# Mutating an antibody Fv against ribosomal protein bS16

The target was small ribosomal subunit protein bS16 from Moorella thermoacetica.

Target sequence: MATKIRLKRMGAKKAPFYRLVVADSRSPRDGRVVEEIGYYNPVKQPVEIKVDEEKALHWLTTGAQPSETVRALLKKAGVWQKYIAAREAK

Starting Fv, numbered sequentially along each chain: VH: QITLKESGPTLVKPTQTLTLTCSFSGFSLSTLGVQVGWIRQPPGKALEWLALIYSDGRKYHTTSLKTRLTISKDTSKNQVVLTMTNMDPVDTATYYCARIDYRSGGSYYGADIWGQGTTVTVSS VL: ELVLTQPPSVSAAPGQKVTISCSGSSSKVENPSISWYQQLPGTAPKLLIYDNDRRPSGIPDRFSGSKSGTSATLGITGLQTGDEADYYCGTKDYNTSLEVFGGGTELTVL

Backbone model:
Amino acid sequence: MATKIRLKRMGAKKAPFYRLVVADSRSPRDGRVVEEIGYYNPVKQPVEIKVDEEKALHWLTTGAQPSETVRALLKKAGVWQKYIAAREAK
Amino acid sequence: QITLKESGPTLVKPTQTLTLTCSFSGFSLSTLGVQVGWIRQPPGKALEWLALIYSDGRKYHTTSLKTRLTISKDTSKNQVVLTMTNMDPVDTATYYCARIDYRSGGSYYGADIWGQGTTVTVSS
Amino acid sequence: ELVLTQPPSVSAAPGQKVTISCSGSSSKVENPSISWYQQLPGTAPKLLIYDNDRRPSGIPDRFSGSKSGTSATLGITGLQTGDEADYYCGTKDYNTSLEVFGGGTELTVL
Repeated sequence: MATKIRLKRMGAKKAPFYRLVVADSRSPRDGRVVEEIGYYNPVKQPVEIKVDEEKALHWLTTGAQPSETVRALLKKAGVWQKYIAAREAK
Repeated sequence: QITLKESGPTLVKPTQTLTLTCSFSGFSLSTLGVQVGWIRQPPGKALEWLALIYSDGRKYHTTSLKTRLTISKDTSKNQVVLTMTNMDPVDTATYYCARIDYRSGGSYYGADIWGQGTTVTVSS
Repeated sequence: ELVLTQPPSVSAAPGQKVTISCSGSSSKVENPSISWYQQLPGTAPKLLIYDNDRRPSGIPDRFSGSKSGTSATLGITGLQTGDEADYYCGTKDYNTSLEVFGGGTELTVL
């Protein structure tokens, strides 16, 4: 488990905003970020989820482990279903 | 000290293929999260990313020029090479190589180190 | 197609403050990560601001960035004649995975 996909909270204000990041889990400070693959704005109406699908699929197929929250976001964006379909077709 | 330097021809004729080499030092393209690529700037005009190569070998190209661009790396030589086919006078520009390194700023976008650039003129 | 719009030029006297705006072409575009670059005459661009408001090491705090809605702003205080340059905003285009730049703003210090 060398890489994980997690949320990173951004912004200096009280409004939550998150980036979806790939991190090297072996780094001691929450893992070093190696790539940003999207963002999540939970306070926008409608809620905004943006995922770079090609990058997300690359990291998922090479074994990156998403957090529970990231997995839910990938499902809402339709990316998780494409990953499962690609994995099962092998 | 981190440096990047562009090399290649400064004058090419229309239809010729341009090959530019970025030679860099002070970092390795084998480091996860490091990217090197090419940006051009026509005289008096805005910057435009052309292509980008990741430490893991993934490549990205600007859509309008995808069929004309090839990017490759030689990690042992600290080099990244851009090839652009079928050159036209509108491709006259200064060409920069630049680095993106997520590790240094966490999760940010942007080219943090640039070469000095090389000006390429495409003329009959 | 993502387009970033900047004013073509701004000017101010030494010691004053100036701001440079950057806005997206679509009212629905809210990219959360804006970068700013300084290009001094005859030189390569230099990264000035990333992630809307972060400064790389070596950039003085008189350069600041902010973002509100679909618009981003570069602020420069205590203007110096050496700040005379072109300034570009940039943001990631998630369709191409490459950065898109604004058209640039020429700052004149008089």

Every structure and every effect on binding described here came from computation, not experiment.

## Heavy L32->P/light E30->G/light Y94->F

The starting Fv was the first template, the design each mutant was made from and compared with. Heavy L32 rested on target V34 and W59, light E30 formed a salt bridge with target K44 near the like-charged E48, and light Y94 lay against target G38, Y39 and K50. Together, the mutations made predicted binding weaker.

Proline only grazed target R32 and V34, and glycine gave up the salt bridge, although phenylalanine still covered the target strand. Lost hydrophobic packing was one plausible cause, but the mutations were not separated. The template stayed.

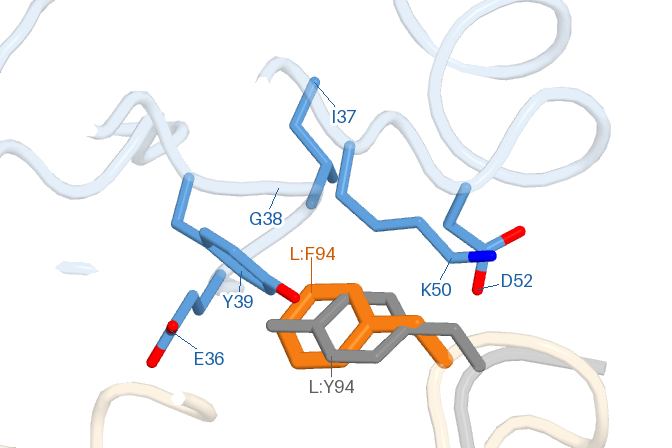
Light Y94->F beside target residues E36 to Y39, K50 and D52, with the old side chain gray, the new one orange and the target blue. In every panel, a dashed line is a polar contact in that particular model; the text follows the consensus of the predictions, so the two can differ.

## Light E30->G/light Y94->F

This mutant repeated the light mutations, beside target K44 and Y39 respectively, while leaving heavy L32 alone. It was predicted to engage the target about as strongly as the template did, and was not kept.

The salt bridge again disappeared, and light F94 lay along target I37 to Y39, K50 and D52. The comparison implicated heavy L32->P in the earlier loss, probably because proline could not fill the patch as leucine had.

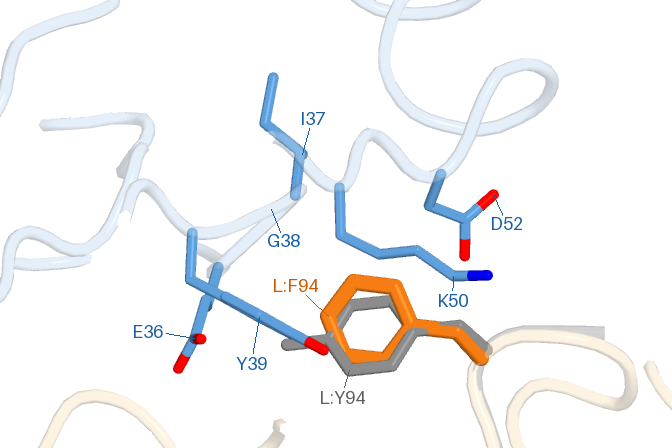
Light Y94->F with target I37, G38, Y39, K50 and D52.

## Light K28->D

Light K28, in CDR-L1, only brushed target K44. With aspartate introduced, modelled affinity held roughly steady.

Light D28 formed a salt bridge with target K50, but contacts elsewhere were both gained and lost, perhaps cancelling any benefit. The template was unchanged.

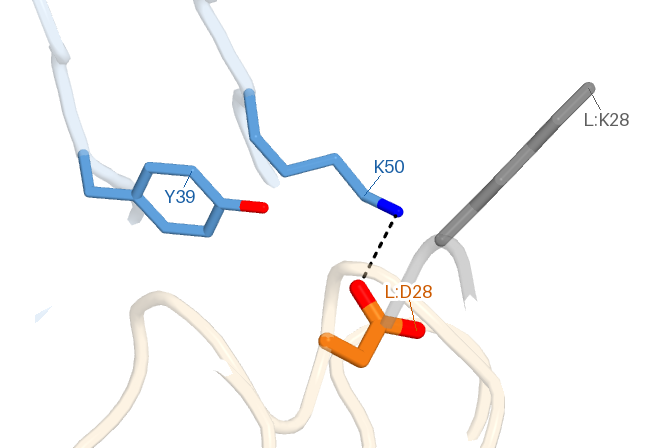
Light K28->D near target Y39 and K50, with the old binder superimposed on the new pose.

## Heavy S107->N

Heavy S107, in CDR-H3, sat against target E36. The computed consequence of asparagine there was essentially preserved binding.

The longer side chain hydrogen-bonded to target K8 and touched V33, while light K92 lost its hydrogen bond to the backbone of target E36. This looked like an even exchange, and serine stayed.

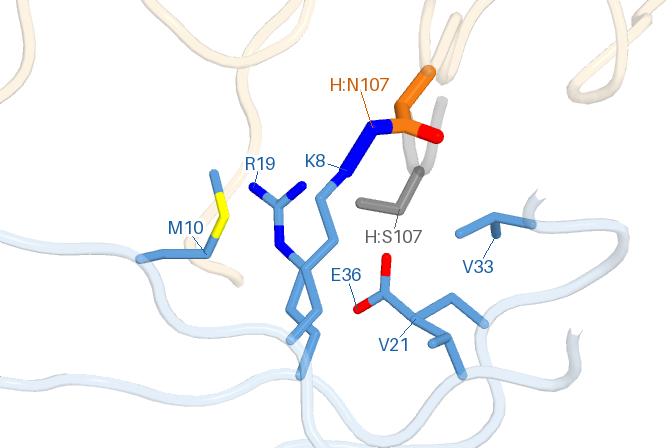
Heavy S107->N among target K8, R19, V33 and E36.

## Light P32->M/light N95->D

Light P32 touched target F17, R19 and Y39 and made a backbone hydrogen bond to R19. Light N95, in CDR-L3, scarcely reached target K50. Once both were mutated, the Fv became a tighter binder in the prediction, and this mutant became the template.

Light D95 formed a salt bridge with target K50. Light M32 kept only a faint contact with target R19, but light N31 settled onto target F17 and Y39. Either the charge pairing or the rearranged loop could have supplied the gain.

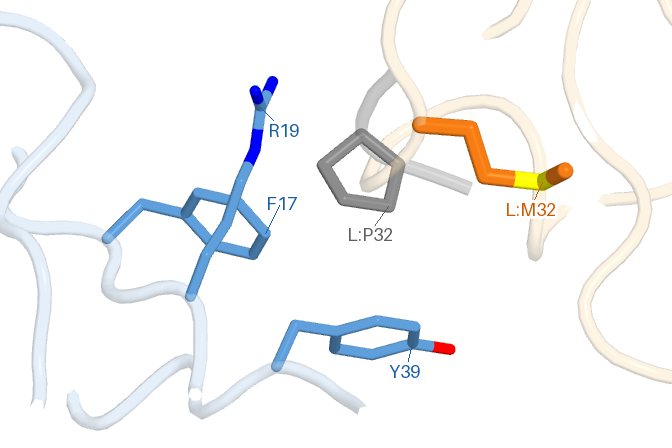
Light P32->M beside target F17, R19 and Y39.

## Light K28->N

In the new template, light K28 had no stable contact with the target. Asparagine there made predicted binding weaker, and the mutant was dropped.

Light N28 hydrogen-bonded to target Y39, while light N31 switched its bond from that residue to target N41 and light S33 lost one to target R19. In this setting, the new bond seemed to come at its neighbours' expense.

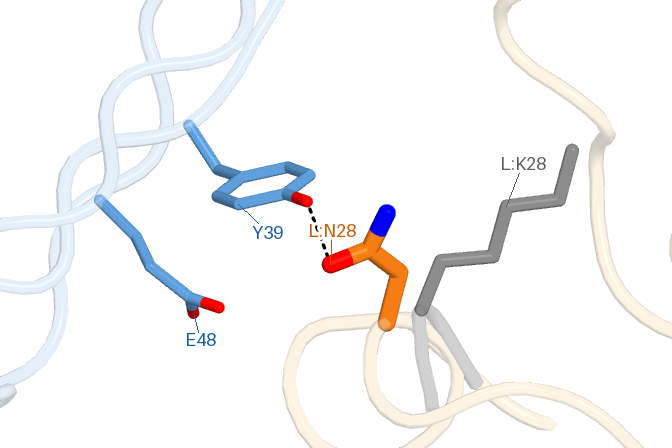
Light K28->N near target Y39 and E48.

## Heavy G33->W/light K28->N/light K92->Y

Heavy G33 grazed target V34, light K28 had no regular partner, and light K92 sat close to another positive charge, target K55. The triple mutant was predicted to engage the target more strongly than the template did, and replaced it.

Light Y92 hydrogen-bonded to target D52 and K55. Heavy W33 only skimmed target R32 and V34, as light N28 did target K44. Trading repulsion for hydrogen bonds was the likeliest explanation, though the tyrosine was not tested alone.

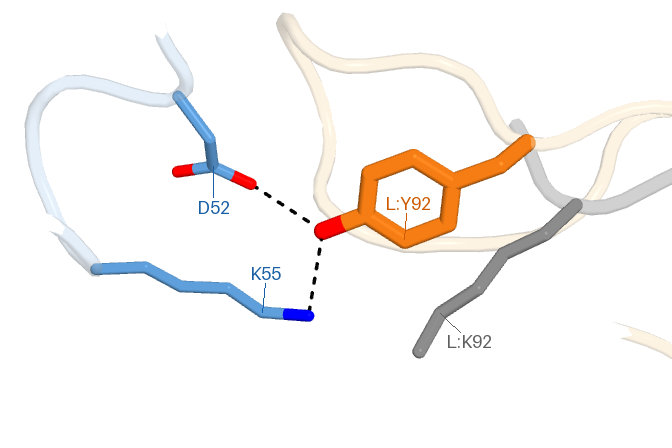
Light K92->Y beside target D52 and K55.

## Heavy W33->G/light S97->K

This mutant removed the loosely placed heavy W33 and replaced light S97, which hydrogen-bonded to target D52. With both mutations introduced, predicted affinity hardly moved, so the template stayed.

Light K97 formed a salt bridge with target D52 and touched E54, but the bridge between light D95 and target K50 disappeared. One charge pair may simply have replaced another. The tryptophan appeared dispensable, at least in this combination.

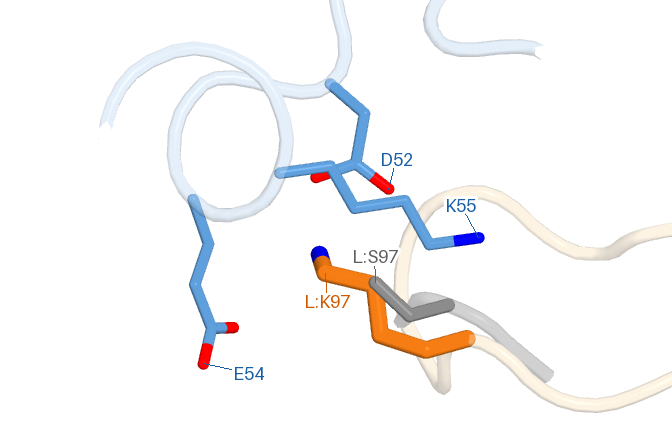
Light S97->K near target D52, E54 and K55.

## Heavy R103->L/heavy Y108->G/light N31->F

Heavy R103 lay against the like-charged target R32, and heavy Y108 brushed target E36. Light N31 touched target F17 and Y39 and hydrogen-bonded to R19, N41 and E48. The modelled consequence of replacing them was weakened binding.

Heavy L103 lost steady contact, and heavy G108 made only glancing ones. Light F31 rested on target F17, Y39 and N41 without the hydrogen bonds. Any relief of repulsion was apparently outweighed, though no single mutation could be blamed. None was kept.

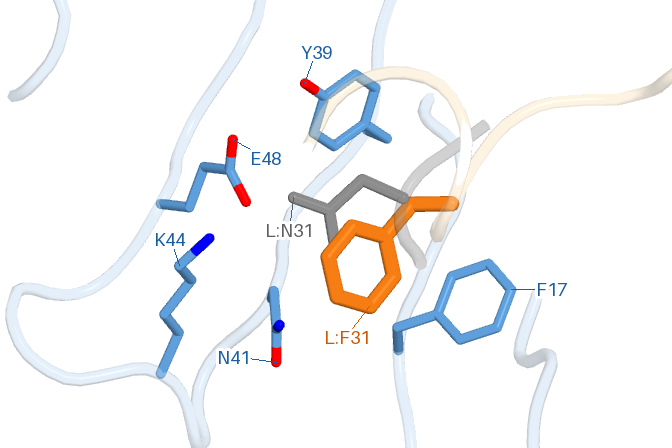
Light N31->F among target F17, Y39, N41, K44 and E48.

## Heavy R58->Y/light S97->Y

Heavy R58, in CDR-H2, formed a salt bridge with target E35 and leaned on target H58, while light S97 hydrogen-bonded to target D52. Once both were tyrosines, the Fv became a far weaker binder by prediction, and the mutant was discarded.

It could not be placed reliably on the target, so its contacts were unknown. A lost salt bridge and crowding at the serine's site were both reasonable guesses.

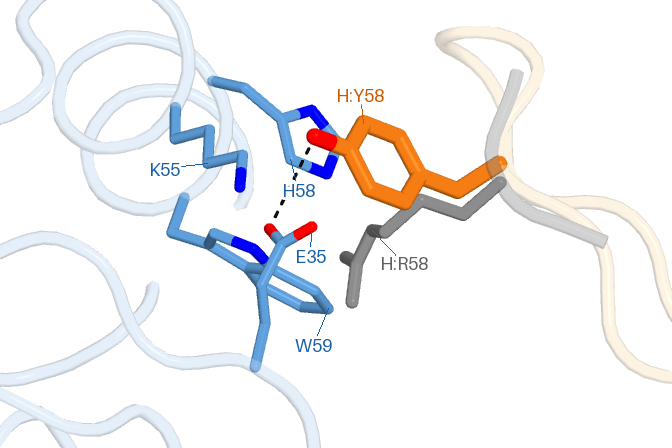
Heavy R58->Y with target E35, K55, H58 and W59, the old binder overlaid on the new pose.

## Heavy G105->S

Heavy G105, in CDR-H3, made no lasting contact with the target. Serine there made computed binding stronger, and was carried forward.

The serine found no partner either, so direct contacts did not explain the gain. Elsewhere, heavy L32 regained target W59 and heavy R58 hydrogen-bonded to target H58. Serine is less flexible than glycine and may have steadied the loop.

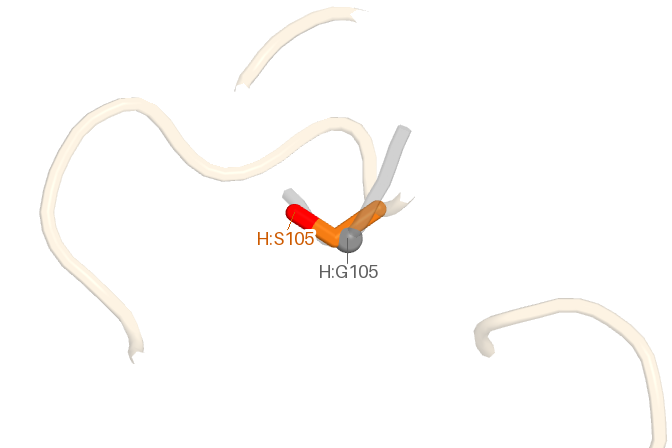
Heavy G105->S, with no target residue near enough to draw.

## Heavy Y54->Q/heavy R103->Q/light N31->L

Heavy Y54 hydrogen-bonded to target E35 and K55, and heavy R103 still touched target R32. Light N31 lay on target F17 and Y39 and bonded to N41 and E48. This mutant was predicted to engage the target less strongly than the template did, and was set aside.

Heavy Q54 kept only the bond to target E35. Heavy Q103 stayed against target R32 and bonded to the V33 backbone, while light L31 kept its packing without hydrogen bonds. Either loss of polar contacts could have mattered.

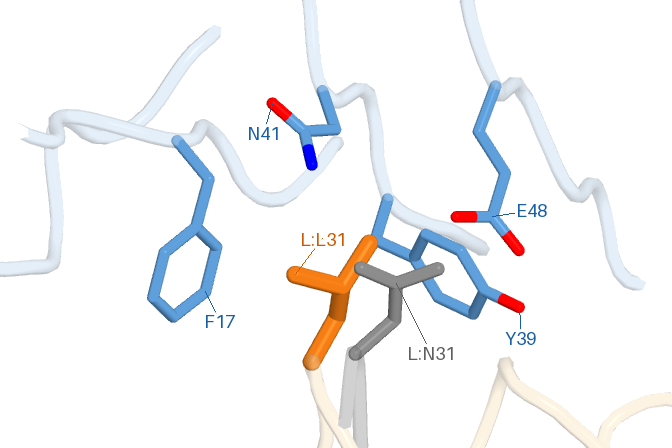
Light N31->L beside target F17, Y39, N41 and E48.

## Heavy Y108->G/light N31->L

Heavy Y108 now rested on target E36, and light N31 held the contacts just described. With glycine and leucine introduced, expected affinity stayed about level, and the template was retained.

Heavy G108 lost contact, but heavy Y102 moved against target E36. Light L31 touched target F17, Y39 and N41 and made a backbone hydrogen bond to R19. The asparagine's bonds thus seemed replaceable, shifting suspicion in the previous mutant toward its heavy mutations.

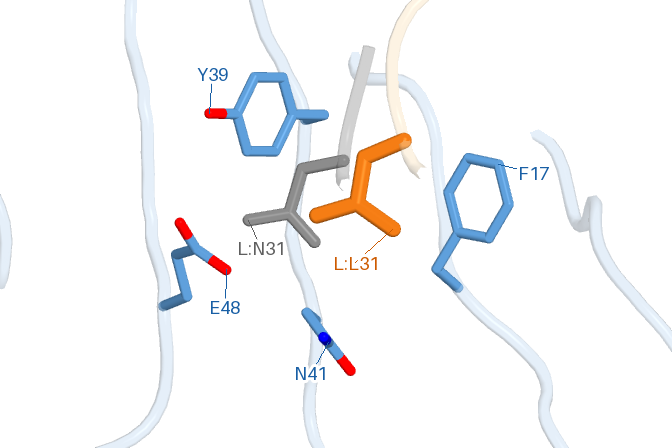
Light N31->L with target F17, Y39, N41 and E48.

## Light S27->K

Light S27 only just reached target E48. The predicted consequence of lysine there was largely preserved binding.

Light K27 formed a salt bridge with target E48, but light E30 also came close to that carboxylate. Attraction and repulsion may have cancelled, and the mutation was not adopted.

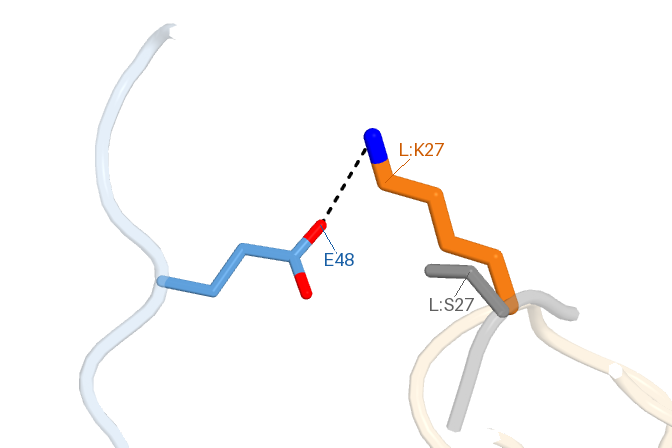
Light S27->K beside target E48.

## Light T96->I

Light T96, in CDR-L3, had no consistent partner on the target. Once isoleucine was introduced, the Fv became a slightly tighter binder in the model, and the mutation joined the template.

Light I96 made no steady contact either, and the contacts left this small gain unexplained.

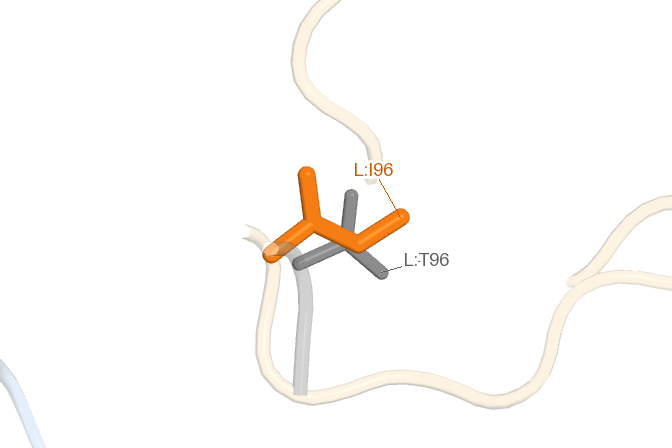
Light T96->I, with no target residue close enough to show.

## Heavy R103->Q

Heavy R103 still pressed against target R32 despite their shared charge. Glutamine made predicted binding little different, and was not kept.

Heavy Q103 only skimmed target R32, so lost packing may have offset the relieved repulsion. With this mutation and light N31->L each tolerated in other settings, heavy Y54->Q became the likeliest cause of their joint loss, although it was never isolated.

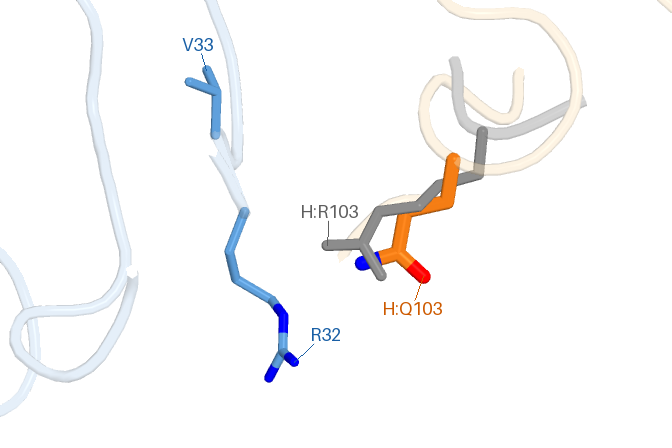
Heavy R103->Q near target R32 and V33.

## The final design and what bS16 favored

The best design carried heavy G33->W/G105->S and light K28->N/P32->M/K92->Y/N95->D/T96->I. Its predicted binding was far stronger than that of the starting Fv, and its interface was modelled with confidence.

Final Fv: VH: QITLKESGPTLVKPTQTLTLTCSFSGFSLSTLWVQVGWIRQPPGKALEWLALIYSDGRKYHTTSLKTRLTISKDTSKNQVVLTMTNMDPVDTATYYCARIDYRSSGSYYGADIWGQGTTVTVSS VL: ELVLTQPPSVSAAPGQKVTISCSGSSSNVENMSISWYQQLPGTAPKLLIYDNDRRPSGIPDRFSGSKSGTSATLGITGLQTGDEADYYCGTYDYDISLEVFGGGTELTVL

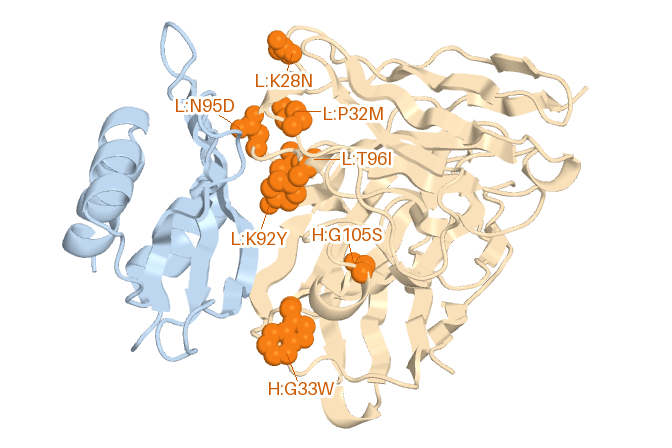
The whole final complex, with the target pale blue, the binder pale orange and side chains that differ from the start as orange spheres.

On the heavy chain, the predictions favored a hydrophobic side chain at L32 against target V34 and W59, a tyrosine at position 54 bonding to both target E35 and K55, and a positive R58 paired with target E35. Serine was preferred to glycine at heavy 105, even without direct contact.

On the light chain, they favored a neutral hydrogen-bonding residue at 92 beside target D52 and K55, and an acid at 95 facing target K50, though each arrived with other mutations. An aromatic ring at light 94 covered target I37 to Y39, light 31 supplied packing on target F17 and Y39, and the small, polar light S97 bonded to target D52.

The predictions argued against proline at heavy 32, against light K28->N on its own, probably against glutamine at heavy 54, and most strongly against tyrosines at heavy 58 and light 97 together. Extra salt bridges from light 27, 28 or 97 brought no net predicted gain, so a new charge was best judged together with the contacts it displaced and the like charges nearby.